The target is a glutathione S-transferase domain protein from Actinomycetes.

Target sequence: MTVDETLLHLCTPAERAAYELAGRIAPPSLDEVGFVHLSTPDQVALPAQRLFAGRTDLSLLVVDPAVLTDAGVEVRWEPGVPGDPESMRFPHAYGAVPAEAIRAVLPYPPGPDGFTAPQLP

Starting antibody Fv, with each chain numbered sequentially: VH: QVQLVQSGAEVKKPGASVKVSCKASGYIFTNEYMNWVRQAPRQGLEWMGMIDPFNGSTRYAQKFKDRVTMTRDTSTSTVYMELSSLRSEDTAVYYCARRDTKIPGGGFAYWGQGTLVTVSS VL: DIVMTQTPLSLSVTPGQPASISCRSSESLLLFGGQISLYWYLHKPGQPPQLLIYLASNRYSGVPDRFSGSGSGTDFTLKISRVEAEDVGVYYCMQHRDYPKTFGGGTKVEIK

The predicted pose of the binder on its target:
């Protein structure tokens, strides 16, 4: 079980296509707030349900944190929204995530009762 | 230390073009957007656009879209802003600026020293 | 474009006295994640602008704690609890909720 070592980036098909053209994960949040939103496997269902309820076409980009470190991209564990409990922390990558950090691209459809923790290889 | 060093002052005639350079050092050049901001005499600050040095993609404020071109040279860690069809109202100090990767948000923490462009007949 | 309106246009302040600068946006600056995309800068003559406050209320590194930012939605305030001579300059708010990034018109702060 390597849940704490696995980082995920949740994205739509349009975002995935934009990342492929750009050669890196550089979503609007990078310019807007200075970081890329990531999640652990046991967290990712929450933002998926909050942002994308009912979507069946989402992808998870599996991000290798060691490659982020090598690229000088700091990961900070911060509340997802202002006012969240201090114990509820999400990984934020402070920089674009290089394509070399993407280990896998997984489909992430919801289950019958909404999004659940993904099964990882 | 992050440094942004701009090219020197320019005097131009109406209808000419100017190309201002901004040489970056102290960080991985391709990791961060570079913004251009100007201030005309007795006016406030005005954002002109930005460039992603990783792939050269740009976003321009609509006001400048037909006259501005932003480029970069990754081998010299330099971005360029070219403004064509100059008018007297383009007389301004032009700044390059970027965010601080150590904080959230898109606030401009690092600025070049500014380049005065004077347009006079 | 999101219009940023600053008041007053200028302030003349006795040293040691407080100052308050207002900034109003034509649209909400709230981002999805709850951050407020509002920034404050000080522009002193002969120098580039310097970042004071990021995301409405956070002081940038090295900024004295006499500076504070507050507000939400469309109404924002920069306060200087005790103005010092080094605080003279033009203060700008900026938004990055939407493109283009836009600045307020500026508030000039002077010492009496």
């Amino acid at each position: 079980m390597t849940v704490d070592e696995t980082l995920l980036h949740l994205c739509t098909p349009a975002e995935r296509a934009a990342y492929e053209l750009a050669g890196r994960i550089a979503p609007p949040s990078l310019d807007e707030v200075g970081f890329v939103h990531l999640s652990t496997p046991d967290q990712v269902a929450l933002p998926a349900q909050r942002l994308f309820a009912g979507r069946t076409d989402l992808s998870l980009l599996v991000v290798d944190p060691a490659v982020l470190t090598d690229a000088g991209v700091e990961v900070r564990w911060e509340p997802g929204v202002p006012g969240d409990p201090e114990s509820m922390r999400f990984p934020h990558a402070y920089g674009a995530v290089p394509a070399e950090a993407i280990r896998a691209v997984l489909p992430y459809p919801p289950g019958p009762d909404g999004f659940t923790a993904p099964q990882l290889p | 230390q992050v440094q942004l060093v701009q090219s020197g002052a320019e005097v131009k005639k109406p209808g000419a073009s100017v190309k201002v350079s901004c040489k970056a050092s102290g960080y991985i050049f391709t990791n961060e957007y570079m913004n251009w901001v100007r201030q005309a005499p007795r006016q406030g600050l005005e954002w002109m656009g930005m460039i992603d040095p990783f792939n050269g993609s740009t976003r321009y404020a609509q006001k400048f879209k037909d006259r501005v071109t932003m480029t970069r040279d990754t081998s010299t860690s330099t971005v360029y802003m070219e403004l064509s069809s100059l008018r007297s109202e383009d007389t301004a100090v032009y700044y390059c600026a970027r965010r601080d990767t150590k904080i959230p948000g898109g606030g401009f923490a690092y600025w070049g020293q500014g380049t005065l462009v004077t347009v006079s007949s | 474009d999101i219009v940023m309106t600053q008041t007053p246009l200028s302030l003349s302040v006795t040293p040691g006295q407080p100052a308050s600068i207002s900034c109003r946006s034509s649209e909400s600056l709230l981002l999805f994640g709850g951050q407020i995309s509002l920034y404050w800068y000080l522009h002193k003559p002969g120098q580039p602008p310097q970042l004071l406050i990021y995301l409405a209320s956070n002081r940038y590194s090295g900024v004295p704690d006499r500076f504070s930012g507050s507000g939400s939605g469309t109404d924002f305030t920069l306060k200087i609890s005790r103005v010092e001579a080094e605080d003279v300059g033009v203060y700008y708010c900026m938004q990055h909720r939407d493109y283009p990034k836009t600045f307020g018109g500026g508030t000039k702060v002077e010492i009496k």

All structures and binding effects here are predicted by computation, and none has been measured in an experiment.

The first mutant is light-chain Q35Y, in CDR-L1, where the glutamine rests against target V33. The result is a large predicted gain in binding. Tyrosine keeps V33 and also reaches target F35 and P82, so its ring probably covers this nonpolar patch better than an amide can. Elsewhere, heavy-chain N31 gains a hydrogen bond to the backbone of target A71, and heavy-chain Y33 meets target L30. This mutant becomes the template, the design on which further changes are made.

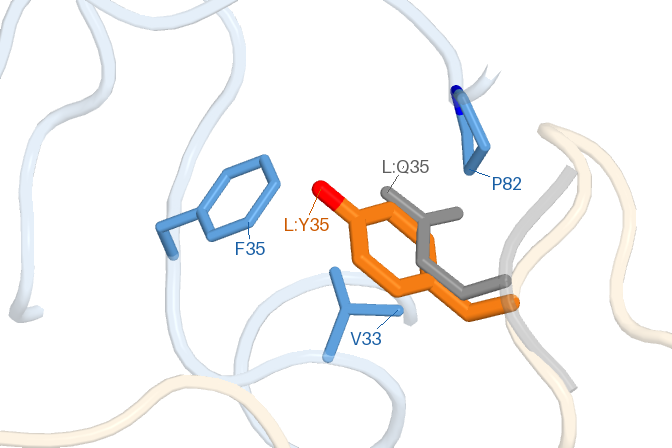
Light-chain Q35Y, with the old side chain in gray, the new one in orange, and target V33, F35 and P82 in blue. In every panel, a dashed line is a polar contact in that particular model; the text follows the consensus of the predictions, so the two can differ.

Light-chain H96I replaces a CDR-L3 histidine that lies against target D31 and E32 and hydrogen-bonds to both the side chain and backbone of D31. A predicted loss follows, and the template stands. Isoleucine still touches D31, but its side chain cannot form either bond, which likely explains the cost.

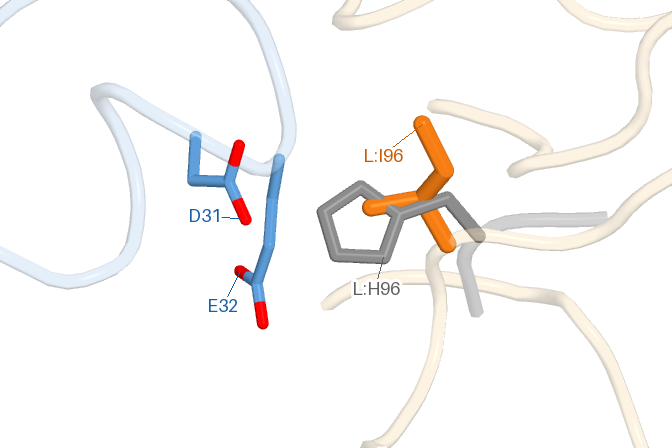
Light-chain H96I beside target D31 and E32.

Heavy-chain T101S alters a CDR-H3 residue whose backbone hydrogen-bonds to target R76. It gives a predicted loss. Serine only grazes target R76 and Y94, the backbone bond passes to heavy-chain K102, and heavy-chain N31 loses its bond to target A71. Threonine's extra methyl group may help set the loop's shape.

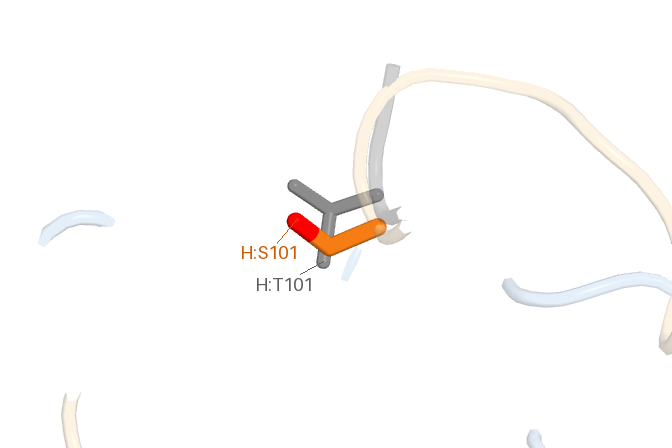
The site of heavy-chain T101S.

In light-chain G33A, the original CDR-L1 glycine makes only faint contact with target V81 and P82. The prediction is a loss. Alanine touches the same pair just as lightly, and the backbone of heavy-chain K102 gains a bond to target R76. These contacts do not explain the result.

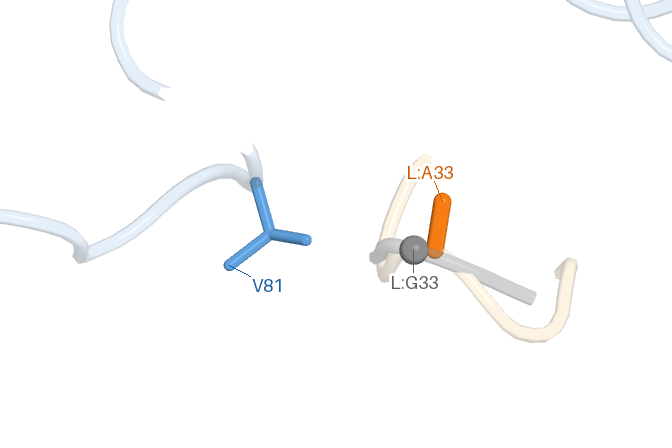
Light-chain G33A near target V81.

Heavy-chain D52E/F54L/T101Y changes the partners of two target arginines. In CDR-H2, D52 forms a salt bridge with target R24 and F54 lies against it, while the T101 backbone bonds to target R76. The predicted loss is large, and the antibody cannot be placed reliably. A longer acid and a missing ring might spoil the fit around R24, but no single change can be blamed.

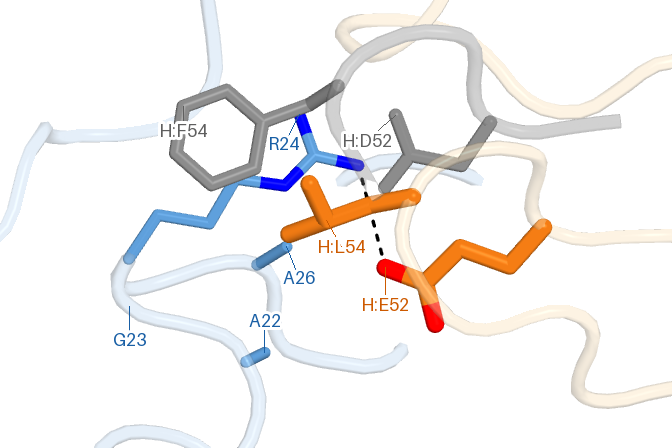
Heavy-chain D52E and F54L with target A22, G23, R24 and A26.

The next mutant combines heavy-chain Y33N/I103L with light-chain K101T. In the template, Y33 contacts target L30 and D31, I103 skims target R76 and Y94, and K101 forms a salt bridge with D31. Together the changes bring a large predicted loss, with no dependable model of the complex. Replacing two partners of D31 is one possible cause, though I103L could also contribute.

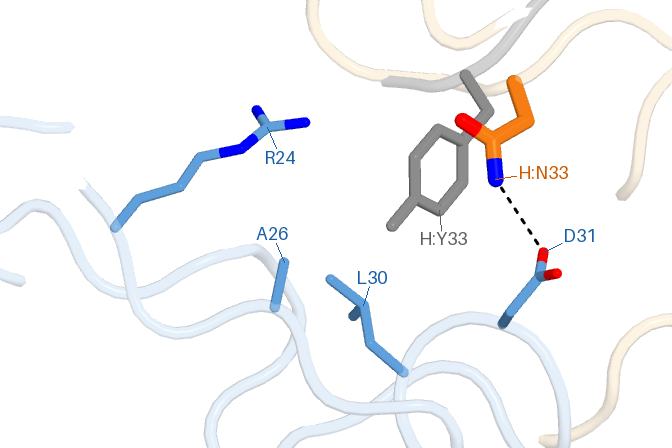
Heavy-chain Y33N among target R24, A26, L30 and D31.

Light-chain K101W changes only the CDR-L3 lysine that pairs with target D31. This is a large predicted loss, and the binding geometry becomes uncertain. Tryptophan is uncharged, like the threonine tried before, which suggests that the positive charge matters here. Its bulk may add to the cost.

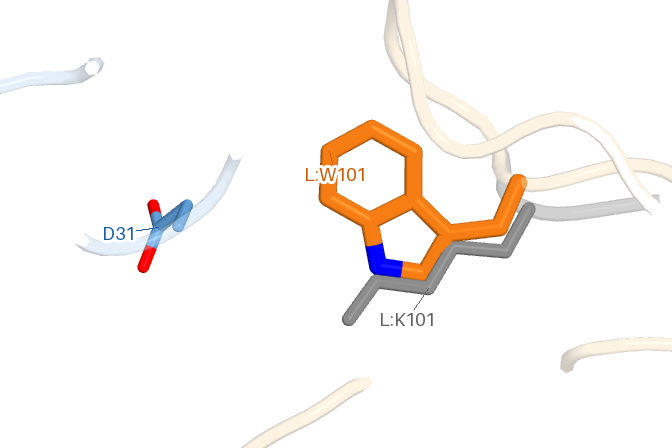
Light-chain K101W next to target D31.

Heavy-chain I103L/G105Y is paired with light-chain Y99V. I103 sits at the edge of target R76 and Y94, G105 shares a backbone-to-backbone hydrogen bond with target V33, and Y99 hydrogen-bonds to target D31. The mutant shows a large predicted loss, and its contacts cannot be assigned with confidence. A ring may not fit where glycine brings the two backbones so close, but that change is not tested alone.

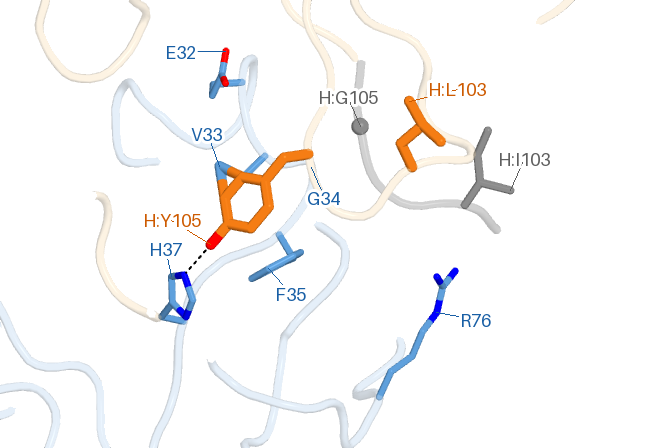
Heavy-chain G105Y and I103L with target E32, V33, G34, F35, H37 and R76.

Heavy-chain R99E reverses the charge of a CDR-H3 arginine that leans on target G34 and hydrogen-bonds to its backbone. A large loss is predicted, with no trustworthy placement of the antibody. Glutamate cannot donate a hydrogen bond as arginine does, and it is probably repelled by nearby target D31.

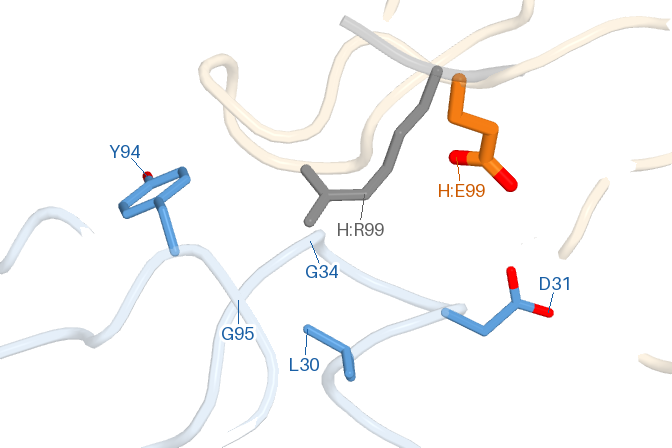
Heavy-chain R99E, laid onto the template's pose, with target L30, D31, G34, Y94 and G95.

Heavy-chain N55Y replaces a CDR-H2 asparagine that hydrogen-bonds to the backbone of target A22. It too produces a large predicted loss. The model is too uncertain to show new contacts, but tyrosine is plausibly too long to reproduce a bond made by a compact amide.

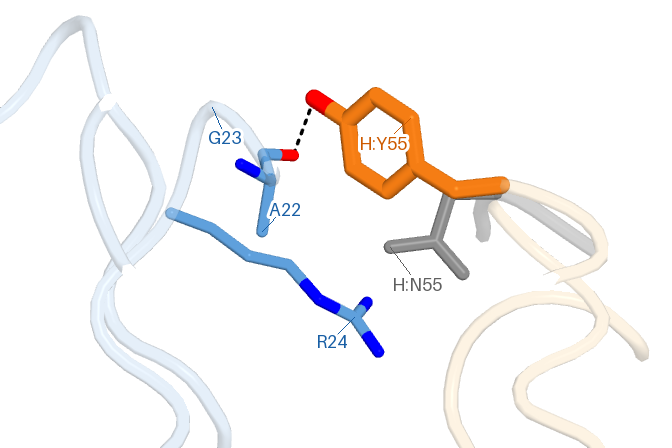
Heavy-chain N55Y beside target A22, G23 and R24.

Heavy-chain I103L now appears alone, at the CDR-H3 position that lightly touches target R76 and Y94. Although the two side chains are isomers, the predicted loss is large. Leucine keeps only a faint contact with Y94. Heavy-chain Y33 leaves target L30, and the backbone bond to R76 moves from heavy-chain T101 to K102. As with T101S, losing a branch close to the backbone may reshape the loop. This change could account for much of the loss in the two earlier mutants that contain it.

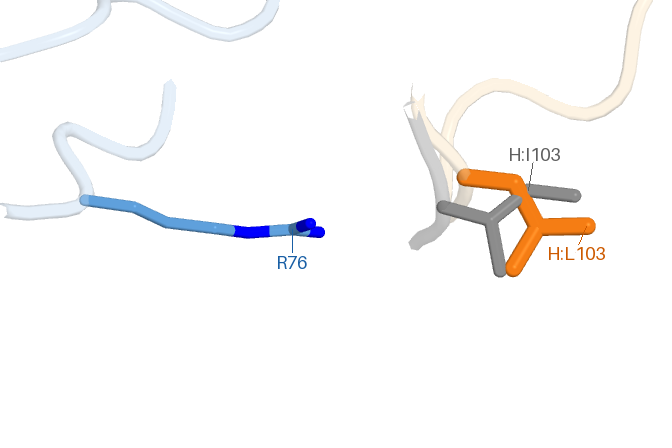
Heavy-chain I103L near target R76.

Light-chain Y99R puts arginine in place of the CDR-L3 tyrosine that hydrogen-bonds to target D31. The outcome is a predicted loss. Arginine forms a salt bridge with D31, but light-chain H96 no longer rests on target E32. The new charge pair may come at the expense of the neighboring fit.

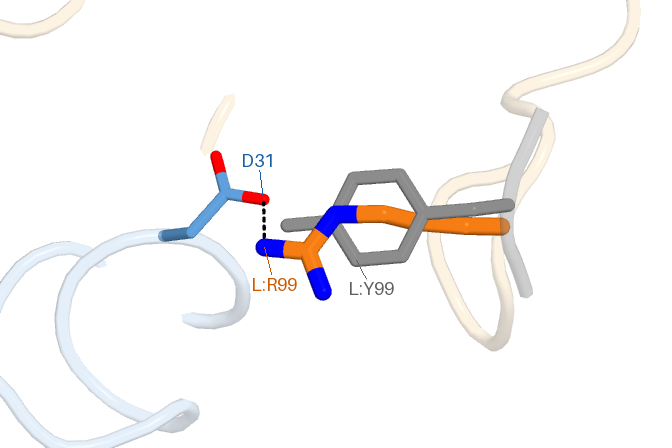
Light-chain Y99R with target D31.

Heavy-chain F54E/R99H/G106K replaces the ring against target R24, the arginine bonded to target G34, and a glycine that brushes target D31 and E32. The combination gives a large predicted loss. The antibody shifts, and although K106 contacts D31, neither E54 nor H99 holds a steady contact. The light chain picks up target F52 and H37, while heavy-chain T30, N31 and Y33 lose contacts with target R24, A71 and L30, respectively. The new contacts apparently do not make up for the lost heavy-chain ones, though the three changes cannot be separated.

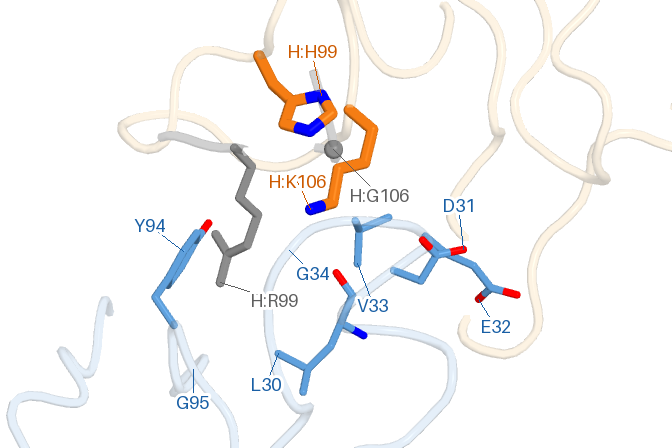
Heavy-chain G106K and R99H with target L30 through G34, Y94 and G95.

Heavy-chain K102G comes with light-chain L31I/Y39L. L31 sits against target E32, while Y39 and K102 make only marginal contact with target E32 and R76, respectively. The prediction is a large loss, without a well-defined complex. A poorer fit at E32 or a more flexible CDR-H3 could be responsible.

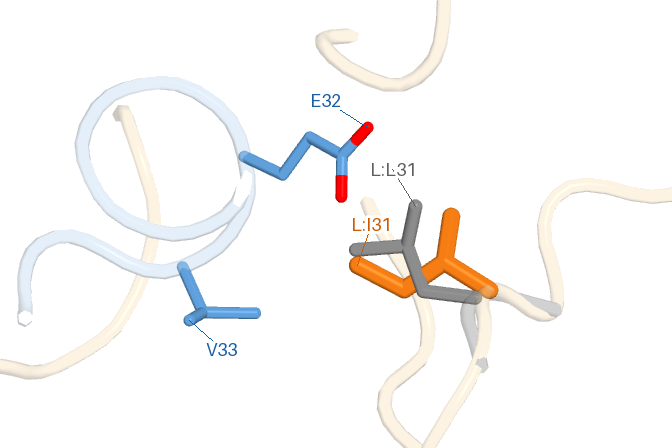
Light-chain L31I beside target E32 and V33.

Heavy-chain T101S/I103L is combined with light-chain H96V, altering two CDR-H3 residues beside target R76 and the histidine bonded to target D31. A large predicted loss results. All three new residues touch the target only lightly, the histidine's bonds are gone, and heavy-chain Y33 loses target L30. This agrees with the single changes at these positions, among which I103L costs the most.

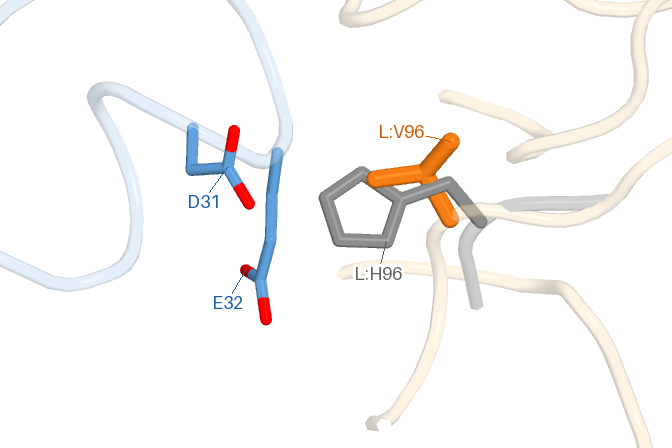
Light-chain H96V with target D31 and E32.

Heavy-chain S57D joins light-chain H96I/Y99K on the template, which still carries only light-chain Q35Y. S57, in CDR-H2, has no steady target contact, whereas H96 and Y99 both hydrogen-bond to target D31. This mutant yields a predicted gain and becomes the template. K99 forms a salt bridge with D31, I96 rests against the same residue, and D57 just reaches target A22. Light-chain F32 also gains contact with target H37. Lysine may fit beside D31 better than arginine and offset the missing histidine bonds. However, H96I alone is a predicted loss and the other two changes are never isolated, so the gain belongs to the combination.

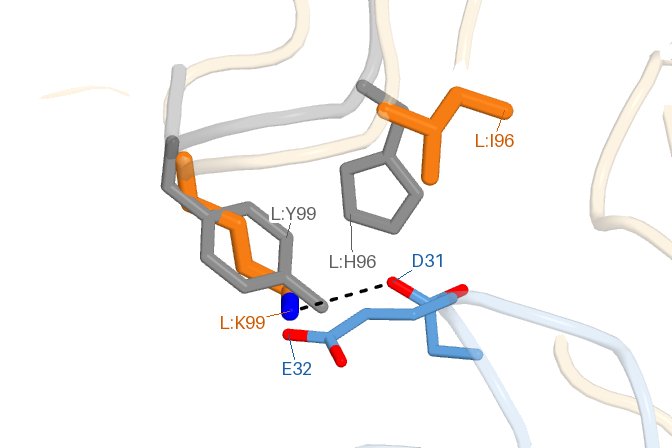
Light-chain H96I and Y99K with target D31 and E32.

The best design overall carries heavy-chain S57D and light-chain Q35Y/H96I/Y99K. It shows a large predicted gain over the start, and its interface is modelled with confidence.

Final sequence: VH: QVQLVQSGAEVKKPGASVKVSCKASGYIFTNEYMNWVRQAPRQGLEWMGMIDPFNGDTRYAQKFKDRVTMTRDTSTSTVYMELSSLRSEDTAVYYCARRDTKIPGGGFAYWGQGTLVTVSS VL: DIVMTQTPLSLSVTPGQPASISCRSSESLLLFGGYISLYWYLHKPGQPPQLLIYLASNRYSGVPDRFSGSGSGTDFTLKISRVEAEDVGVYYCMQIRDKPKTFGGGTKVEIK

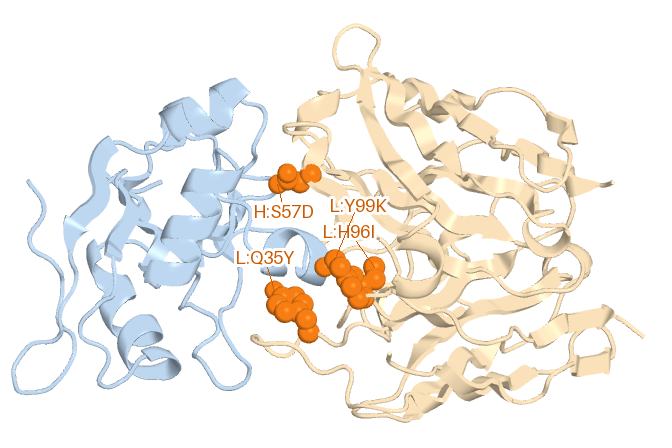
The final complex, with the target in pale blue, the antibody in pale orange, and side chains that differ from the start as orange spheres.

The predictions favor a binder that surrounds target D31 with positive charge and close packing. Light-chain K101 and K99 supply salt bridges, while light-chain I96 and heavy-chain Y33 and M50 lie against it. K99 and I96 are supported only as a set with heavy-chain D57. Next to this site, the nonpolar patch at target V33 and F35 favors an aromatic tyrosine at light-chain position 35, the only single change with a predicted gain.

On the heavy chain, the predictions favor keeping the acidic D52 and aromatic F54 at target R24, the small amide N55 at target A22, and the basic R99 at target G34. CDR-H3 does best with branched T101 and I103 near target R76, and with G105 against the backbone of target V33. The evidence for D52, F54 and G105 comes only from combined changes.

They disfavor removing the charge of light-chain K101, reversing that of heavy-chain R99, and adding bulk at heavy-chain N55 or light-chain G33. Conservative swaps in CDR-H3 also call for caution, since even a residue that hardly touches the target can be costly to replace.